# Designing a minibinder against a J domain-containing protein

The starting design was a helical minibinder of 69 residues, set against a J domain-containing protein from asterids.

Target: MDCNRDEALRAKKIAEDKLVKKDFTVARKFALKARNLFPGLEGINQLLTTLDVYISGENKINGEVDWYGVLGVNSSCDDQTIRKQYRKLVLLLHPDKNKIVGADGAFKLLSEAWSLLSVTAKRFAYNQRRGSREIQQKVPMQAGGPSAASFANGYHNVAKLILSGPFVIGA

Starting binder: MSEPTEEEKREERELLEVILSMYERLRRKGELDPELDALIEFMIIDAARFLFGEEVAAEFEEELRRRRQ

A model of the two together, with the target as the first chain:
């Protein structure tokens, strides 16, 4: 109904087509155009986030993906900041809103970044290969014991039911 | 100290729900290659460890291992 909305939808489709062809920089330009035309366009912020993940995933440092860049943090940040940013980005890829082209690939990139950066030994080895020196070392202070034993019982039952549902392997 | 706040726990629970929903969707579509399957399993176990501790995370690991058989 709104001319700007219709024009924004066309720009969003062009952005999605460019993403499929792996022309991420051009895709991002069209996605920004769409958002400028109609800021409330459904899924446009998720598409822009997806594109930023892909663009960052092409950035290499010493032949390796810049996984800090994929998460949008610097290499000196603490583990809590990394976890918060990882959580934020994955939540934007929510399955109920997962009509965004390329969300599966972005999810894989975010998962790779997390699997490497969340394990102290892996992060340390990655930083050495990258040539980075963290002034704030990976101090083990964040490895405090859990304090939610009674809390864990309730969530344990719910999570177990979720895992036992439609996770039937294709045997 | 380093104990997660109630807000952080709530957000991590939402994260676990998204990860599980994404896993189910990709599995039904037949789009889980072994590398992606392992990454998602790691994320499920990691979220469970954050929320419920190491003992519960170990139970999740055992359950997921059983399903691969």
């Amino acid at each position: 109904m709104d001319c700007n909305r219709d024009e924004a939808l066309r720009a969003k489709k062009i952005a999605e087509d460019k993403l499929v062809k792996k022309d991420f920089t051009v895709a991002r330009k069209f996605a920004l155009k769409a958002r400028n035309l109609f800021p409330g366009l459904e899924g446009i912020n998720q598409l822009l986030t997806t594109l930023d993940v892909y663009i960052s995933g092409e950035n290499k440092i010493n032949g390796e993906v810049d996984w800090y860049g994929v998460l949008g943090v610097n290499s000196s940040c603490d583990d809590q900041t990394i976890r918060k940013q990882y959580r934020k980005l994955v939540l934007l890829l929510h399955p109920d809103k997962n009509k965004i082209v390329g969300a599966d690939g972005a999810f894989k990139l975010l998962s790779e970044a997390w699997s490497l950066l969340s394990v102290t030994a892996k992060r340390f080895a990655y930083n050495q290969r990258r040539g980075s020196r963290e002034i704030q070392q990976k101090v083990p202070m964040q490895a405090g014991g859990p304090s939610a034993a009674s809390f864990a019982n309730g969530y344990h039952n719910v999570a177990k039911l979720i895992l036992s549902g439609p996770f039937v392997i294709g045997a | 100290m380093s104990e997660p706040t109630e807000e952080e726990k709530r957000e991590e629970r939402e994260l676990l729900e998204v990860i599980l929903s994404m896993y189910e969707r990709l599995r039904r579509k037949g789009e889980l290659d072994p590398e992606l399957d392992a990454l998602i399993e790691f994320m499920i176990i990691d979220a469970a460890r954050f929320l419920f501790g190491e003992e519960v995370a170990a139970e999740f690991e055992e359950e997921l291992r059983r399903r691969r058989q």

The binder's first helix laid Leu15 and Val18 against target Val90, while Glu11 and Glu12 paired with a basic patch formed by target Arg83 and Arg87. Its second helix covered target Phe107, Ser111 and Trp114. Below, residues numbered up to 69 are the binder's, and higher numbers are the target's. Every structure and outcome here came from computational prediction, with nothing measured in an assay.

(1) The first candidate had leucine in place of Ile40 and tyrosine in place of Phe52. It was predicted to bind more tightly and became the current lead. Leu40 kept the contact with target Phe107, while Tyr52 reached target Ile162, where phenylalanine had lacked a steady partner. That added packing may have helped, but the binder also shifted, and neither change was tested alone.

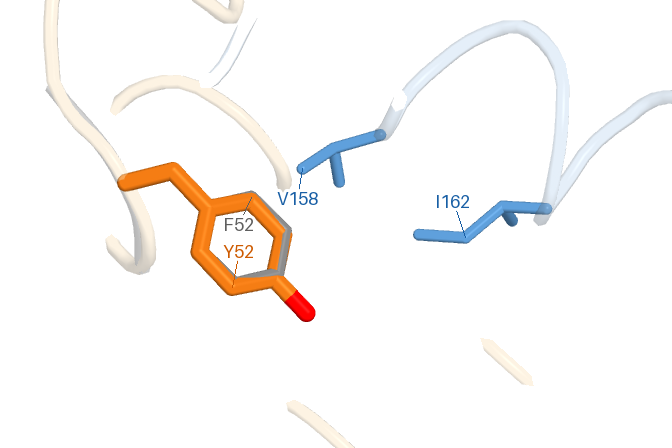
Tyrosine in place of Phe52 near target Val158 and Ile162, with the old side chain overlaid in gray, the new one in orange and target residues in blue. The close-ups each come from a single predicted structure, whose polar contacts are dashed; the text counts only contacts that most of the models share.

(2) With asparagine in place of Met1 and leucine in place of Phe50, the design was predicted to bind far more weakly. Position 1 lost target Gln80, and Leu50 only grazed Ala149 and Phe151 instead of resting on Arg83. A flat ring can lie along an arginine side chain in a way leucine cannot, which may explain part of the loss.

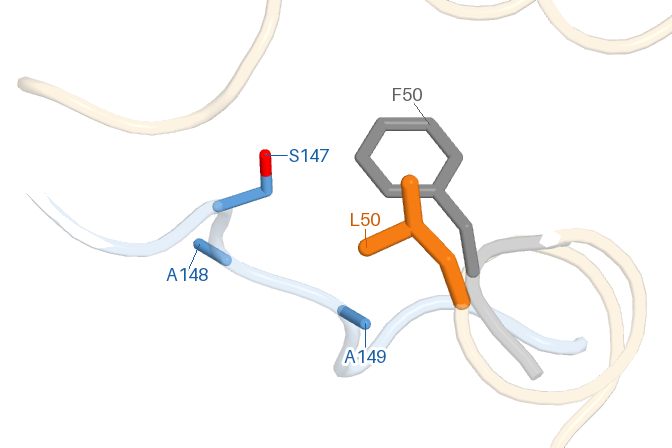
Leucine in place of Phe50, with target Ser147, Ala148 and Ala149.

(3) Serine in place of Leu40 and arginine in place of Tyr52 were predicted to destabilize the complex greatly. In a shifted pose, position 40 traded target Phe107 for Tyr155, and position 52 left Ile162 to hydrogen-bond with the Gly165 backbone. The polar replacements probably made poor substitutes for two hydrophobic contacts.

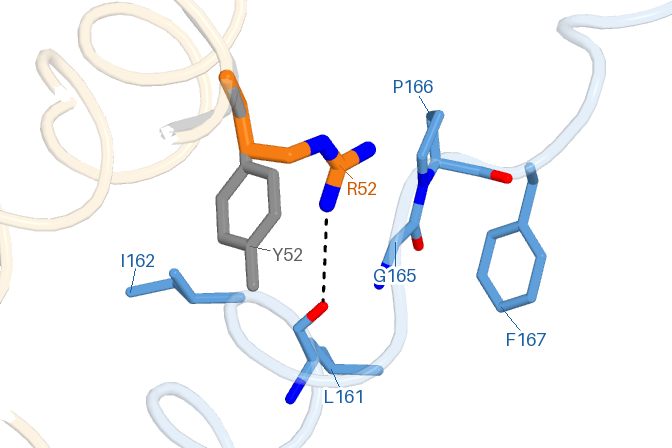
Arginine in place of Tyr52, with target Ile162, Gly165 and Pro166.

(4) Alanine in place of Ser21 was predicted to be advantageous, and it was carried forward. Serine had hydrogen-bonded to target Asp96, whereas alanine sat against Pro95. As the binder resettled, Val18 gained target Val90 and Leu91. A methyl group suits proline's nonpolar ring, and the new packing apparently outweighed the lost hydrogen bond.

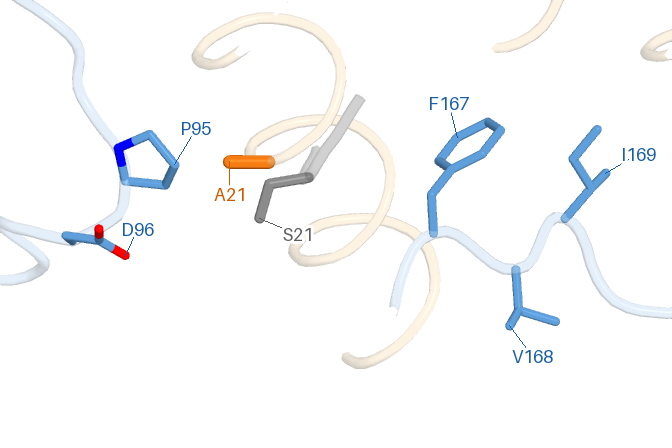
Alanine in place of Ser21, beside target Pro95 and Asp96.

(5) The next candidate combined proline in place of Glu12 with glutamine in place of Lys29, and was predicted to bind far worse. It could not be placed reliably on the target. In the current lead, Glu12 formed salt bridges with target Arg83 and Arg87, and Lys29 with Asp104. Removing both charges probably hurt, and proline may also have disturbed the first helix.

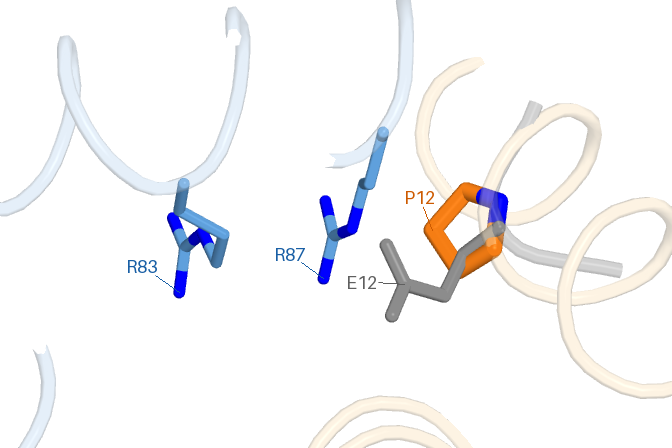
Proline in place of Glu12, with target Arg83 and Arg87.

(6) Aspartate in place of Glu11, together with leucine in place of Phe42, was predicted to be very damaging. The shorter Asp11 still touched target Arg87 but no longer formed a salt bridge. Leu42 held none of phenylalanine's contacts with target Trp114, Ser115 and Val119. Both changes preserved general chemical character, yet each seemed to lack the necessary reach.

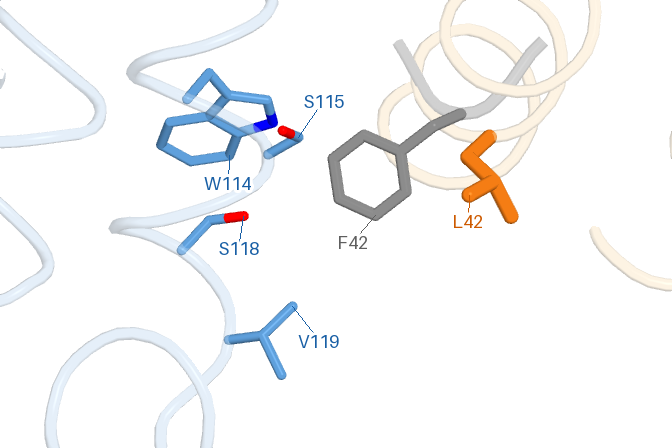
Leucine in place of Phe42, with target Trp114, Ser115, Ser118 and Val119.

(7) A candidate with leucine in place of Glu11 and phenylalanine in place of Met43 was predicted to bind much more weakly. Leu11 lay against target Arg87 and Leu91 but had no charge for the salt bridge. Phe43 kept target Tyr86 and Ser111 while exchanging Phe107 for Trp114. The missing charge, a rigid ring where flexible methionine had fitted, or both could be responsible.

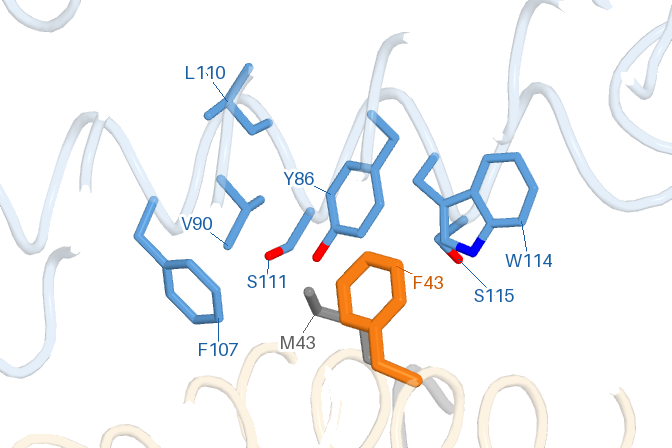
Phenylalanine in place of Met43, among target Tyr86, Phe107, Ser111 and Trp114.

(8) Lysine in place of Glu12 was predicted to destabilize the complex severely. No dependable arrangement of the two proteins emerged. The likely cause was charge reversal: an acid that had bridged target Arg83 and Arg87 became a base that would repel them.

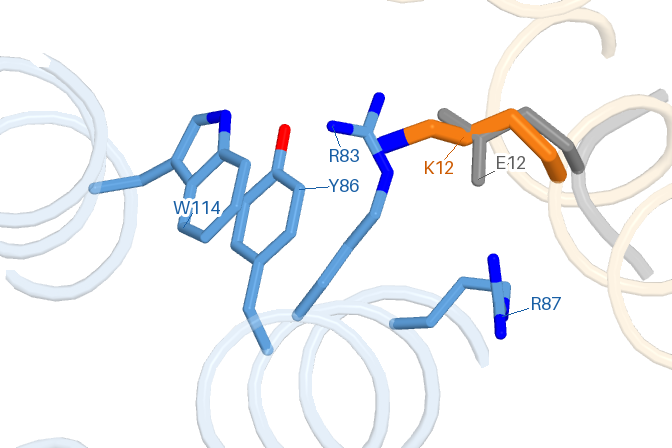
Lysine in place of Glu12, overlaid on the earlier pose near target Arg83 and Arg87.

(9) Next came glutamine in place of Phe50 and isoleucine in place of Arg67, and this candidate was predicted to bind much worse. Gln50 still touched target Arg83, though without an aromatic face. Arg67 had leaned on target Leu163 and hydrogen-bonded to its backbone, a bond the isoleucine side chain cannot make, and Ile67 met Gly154 instead. Either loss could have mattered.

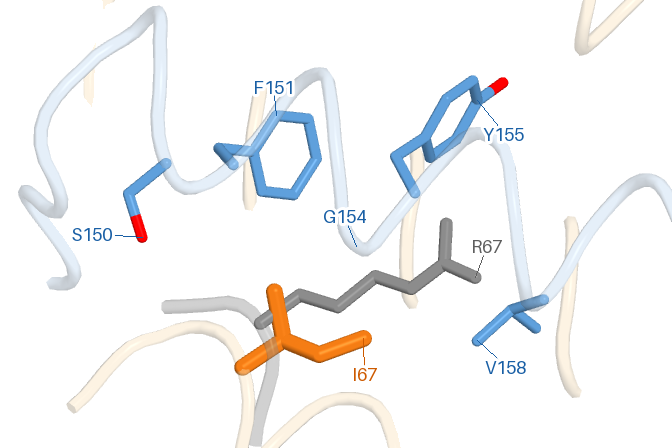
Isoleucine in place of Arg67, with target Phe151, Gly154 and Tyr155.

(10) Leucine in place of Phe42, this time alone, was predicted to be damaging. Position 42 again lost target Trp114, Ser115 and Val119, and binder Asp46 lost its hydrogen bond to Trp114. The setback was smaller than in candidate 6, suggesting that shortening Glu11 had carried a cost of its own.

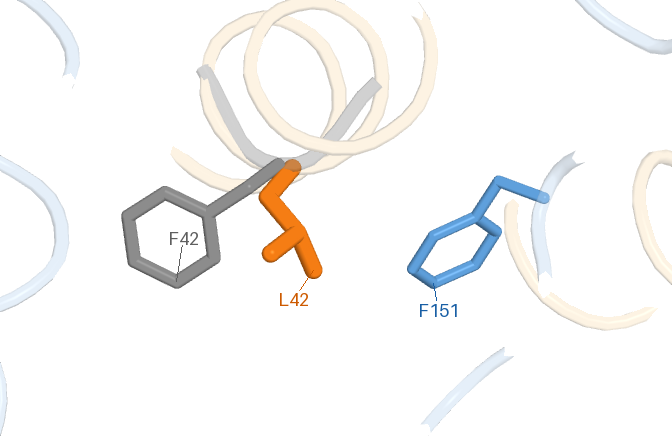
Leucine in place of Phe42, with the old binder overlaid on the new pose and target Phe151 drawn.

(11) Tyrosine in place of Leu15 and threonine in place of Leu26 were predicted to destabilize the complex markedly. Tyr15 kept the same target neighbors, Tyr86, Arg87 and Val90, while Thr26 lost touch with Asp104. The binder shifted, taking Val18 off target Val90 and Ala21 off Pro95. Tyrosine's bulk may have displaced the helix, though its effect could not be separated from threonine's.

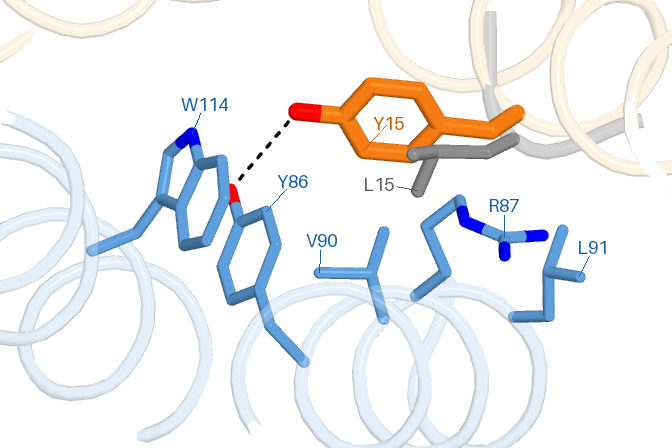
Tyrosine in place of Leu15, with target Tyr86, Arg87 and Val90.

(12) Isoleucine in place of Phe60 was predicted to be tolerated, but brought no clear gain and was not kept. The smaller side chain retained target Ile162 and gave up Ala159 and Leu163. Nearby, binder Glu63 picked up target Leu161 and Leu64 picked up Val158, so the third helix may have compensated by repacking.

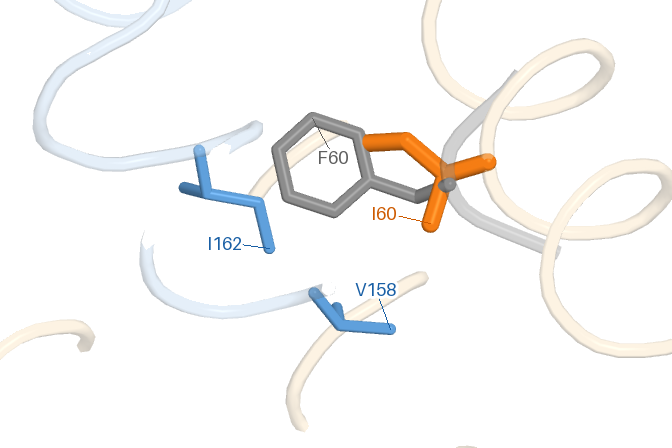
Isoleucine in place of Phe60, with target Val158 and Ile162.

(13) With glutamine in place of Glu12, the binder was predicted to bind far more weakly. Salt bridges to target Arg83 and Arg87 gave way to a hydrogen bond with Arg87, and binder Val18 and Ala21 lost packing. Glutamine is nearly the same shape as glutamate, making this the clearest sign that the negative charge itself mattered.

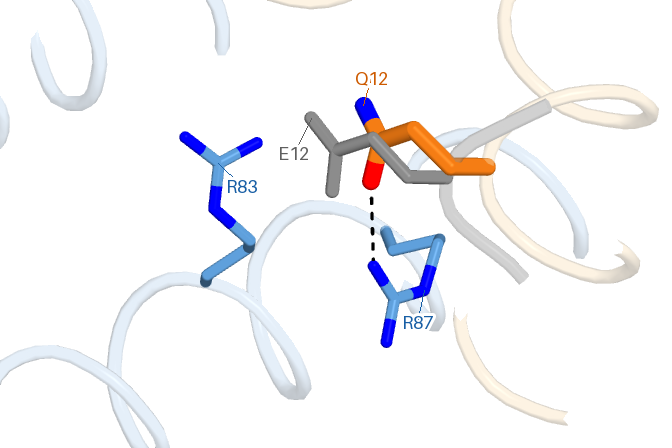
Glutamine in place of Glu12, with target Arg83 and Arg87.

(14) Glutamine in place of Leu39 and histidine in place of Phe42 were predicted to stabilize the complex, and both entered the current lead. Gln39 kept leucine's contacts with target Ser111 and Glu112, added Ser115 and hydrogen-bonded to Ser111. His42 gave up target Trp114 and Val119 but stayed on Ser115 and hydrogen-bonded to Ser118. This serine-lined surface seemed to suit side chains that both pack and meet its hydroxyls, although the credit belongs to the pair.

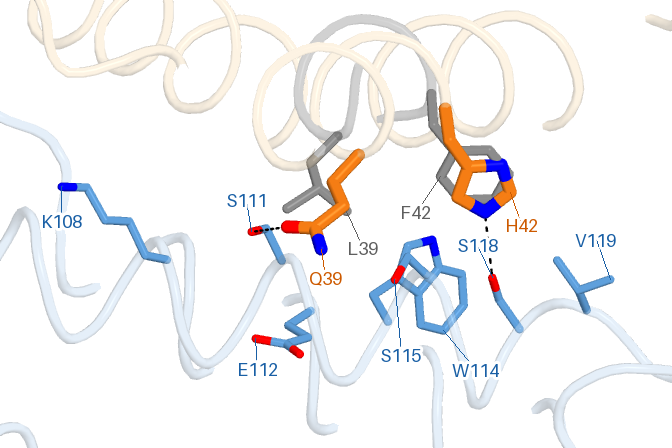
Glutamine in place of Leu39 and histidine in place of Phe42, with target Ser111, Glu112, Ser115 and Ser118.

(15) A candidate carrying isoleucine in place of Phe50 and alanine in place of Arg68 was predicted to bind far worse. Ile50 stayed on target Arg83, and position 68, previously without a steady partner, just brushed Phe151. The binder moved, and Gln39 lost its hydrogen bond to target Ser111. Losing the ring at position 50 was again a plausible cause, though again it came with another change.

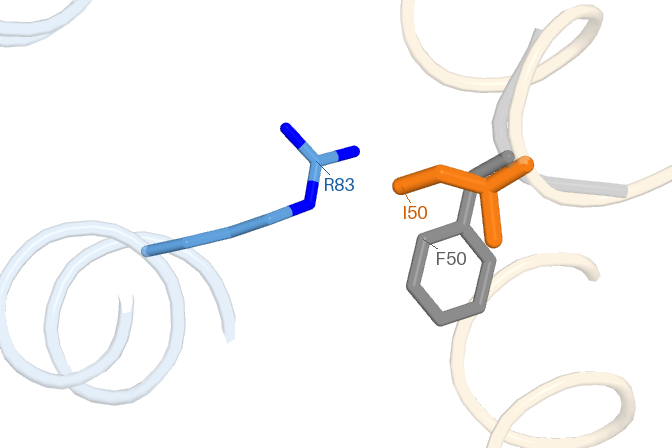
Isoleucine in place of Phe50, beside target Arg83.

(16) Tryptophan in place of Phe50, with lysine in place of Glu55, was predicted to leave binding about the same, so the current lead stood. Trp50 kept target Arg83 and extended to Gly144, Gly145 and Pro146. Lys55 lost only glancing contacts with target Ala148 and Ala149. The result fitted a preference for an aromatic ring at position 50.

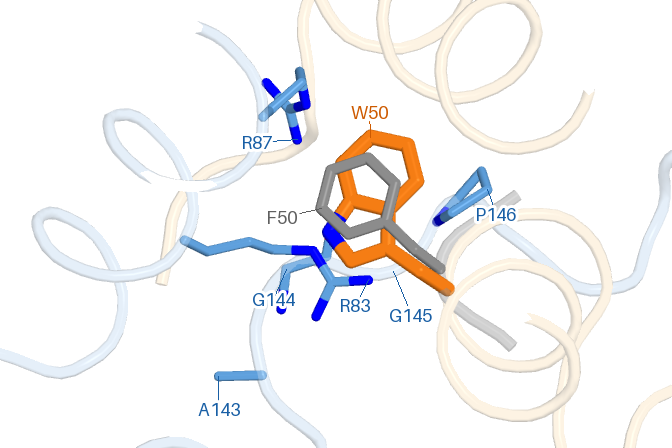
Tryptophan in place of Phe50, with target Arg83, Gly144, Gly145 and Pro146.

The best design overall was candidate 14, which differed from the start by Ala21, Gln39, Leu40, His42 and Tyr52. It was predicted to bind far more tightly than the starting design, with a confidently modelled interface.

Final binder: MSEPTEEEKREERELLEVILAMYERLRRKGELDPELDAQLEHMIIDAARFLYGEEVAAEFEEELRRRRQ

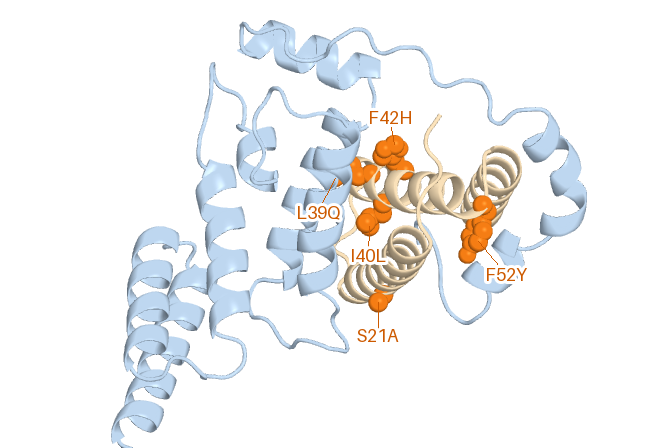
The whole final complex, with the target in pale blue, the binder in pale orange and side chains that differ from the start as orange spheres.

For this target, the predictions favor acids facing Arg83 and Arg87. The evidence is strongest for binder Glu12, with Glu11 and Asp46 also forming salt bridges there. An aromatic ring at position 50 appears to suit target Arg83, although every change there had a companion.

Along the first helix, they favor modest nonpolar side chains: Leu15 and Val18 against target Val90, and alanine at 21 against Pro95. In the final model, binder Met22, Leu26, Leu40 and Met43 covered target Phe107, while Arg25 and Lys29 paired with Asp104. Facing target Ser111, Ser115 and Ser118, the favored pair is Gln39 and His42, which combine packing with hydrogen bonds. Binder Tyr52 and the third helix covered the hydrophobic patch of target Val158, Ile162 and Leu163, where position 60 accepted either phenylalanine or isoleucine and Arg67 added a hydrogen bond to the target backbone.

The predictions argue against neutralizing or reversing the charge at position 12, and against leucine at 42. Less directly, they also disfavor giving up the Glu11 salt bridge, removing the ring at 50, or replacing the packing at 40 and 52 with strongly polar side chains.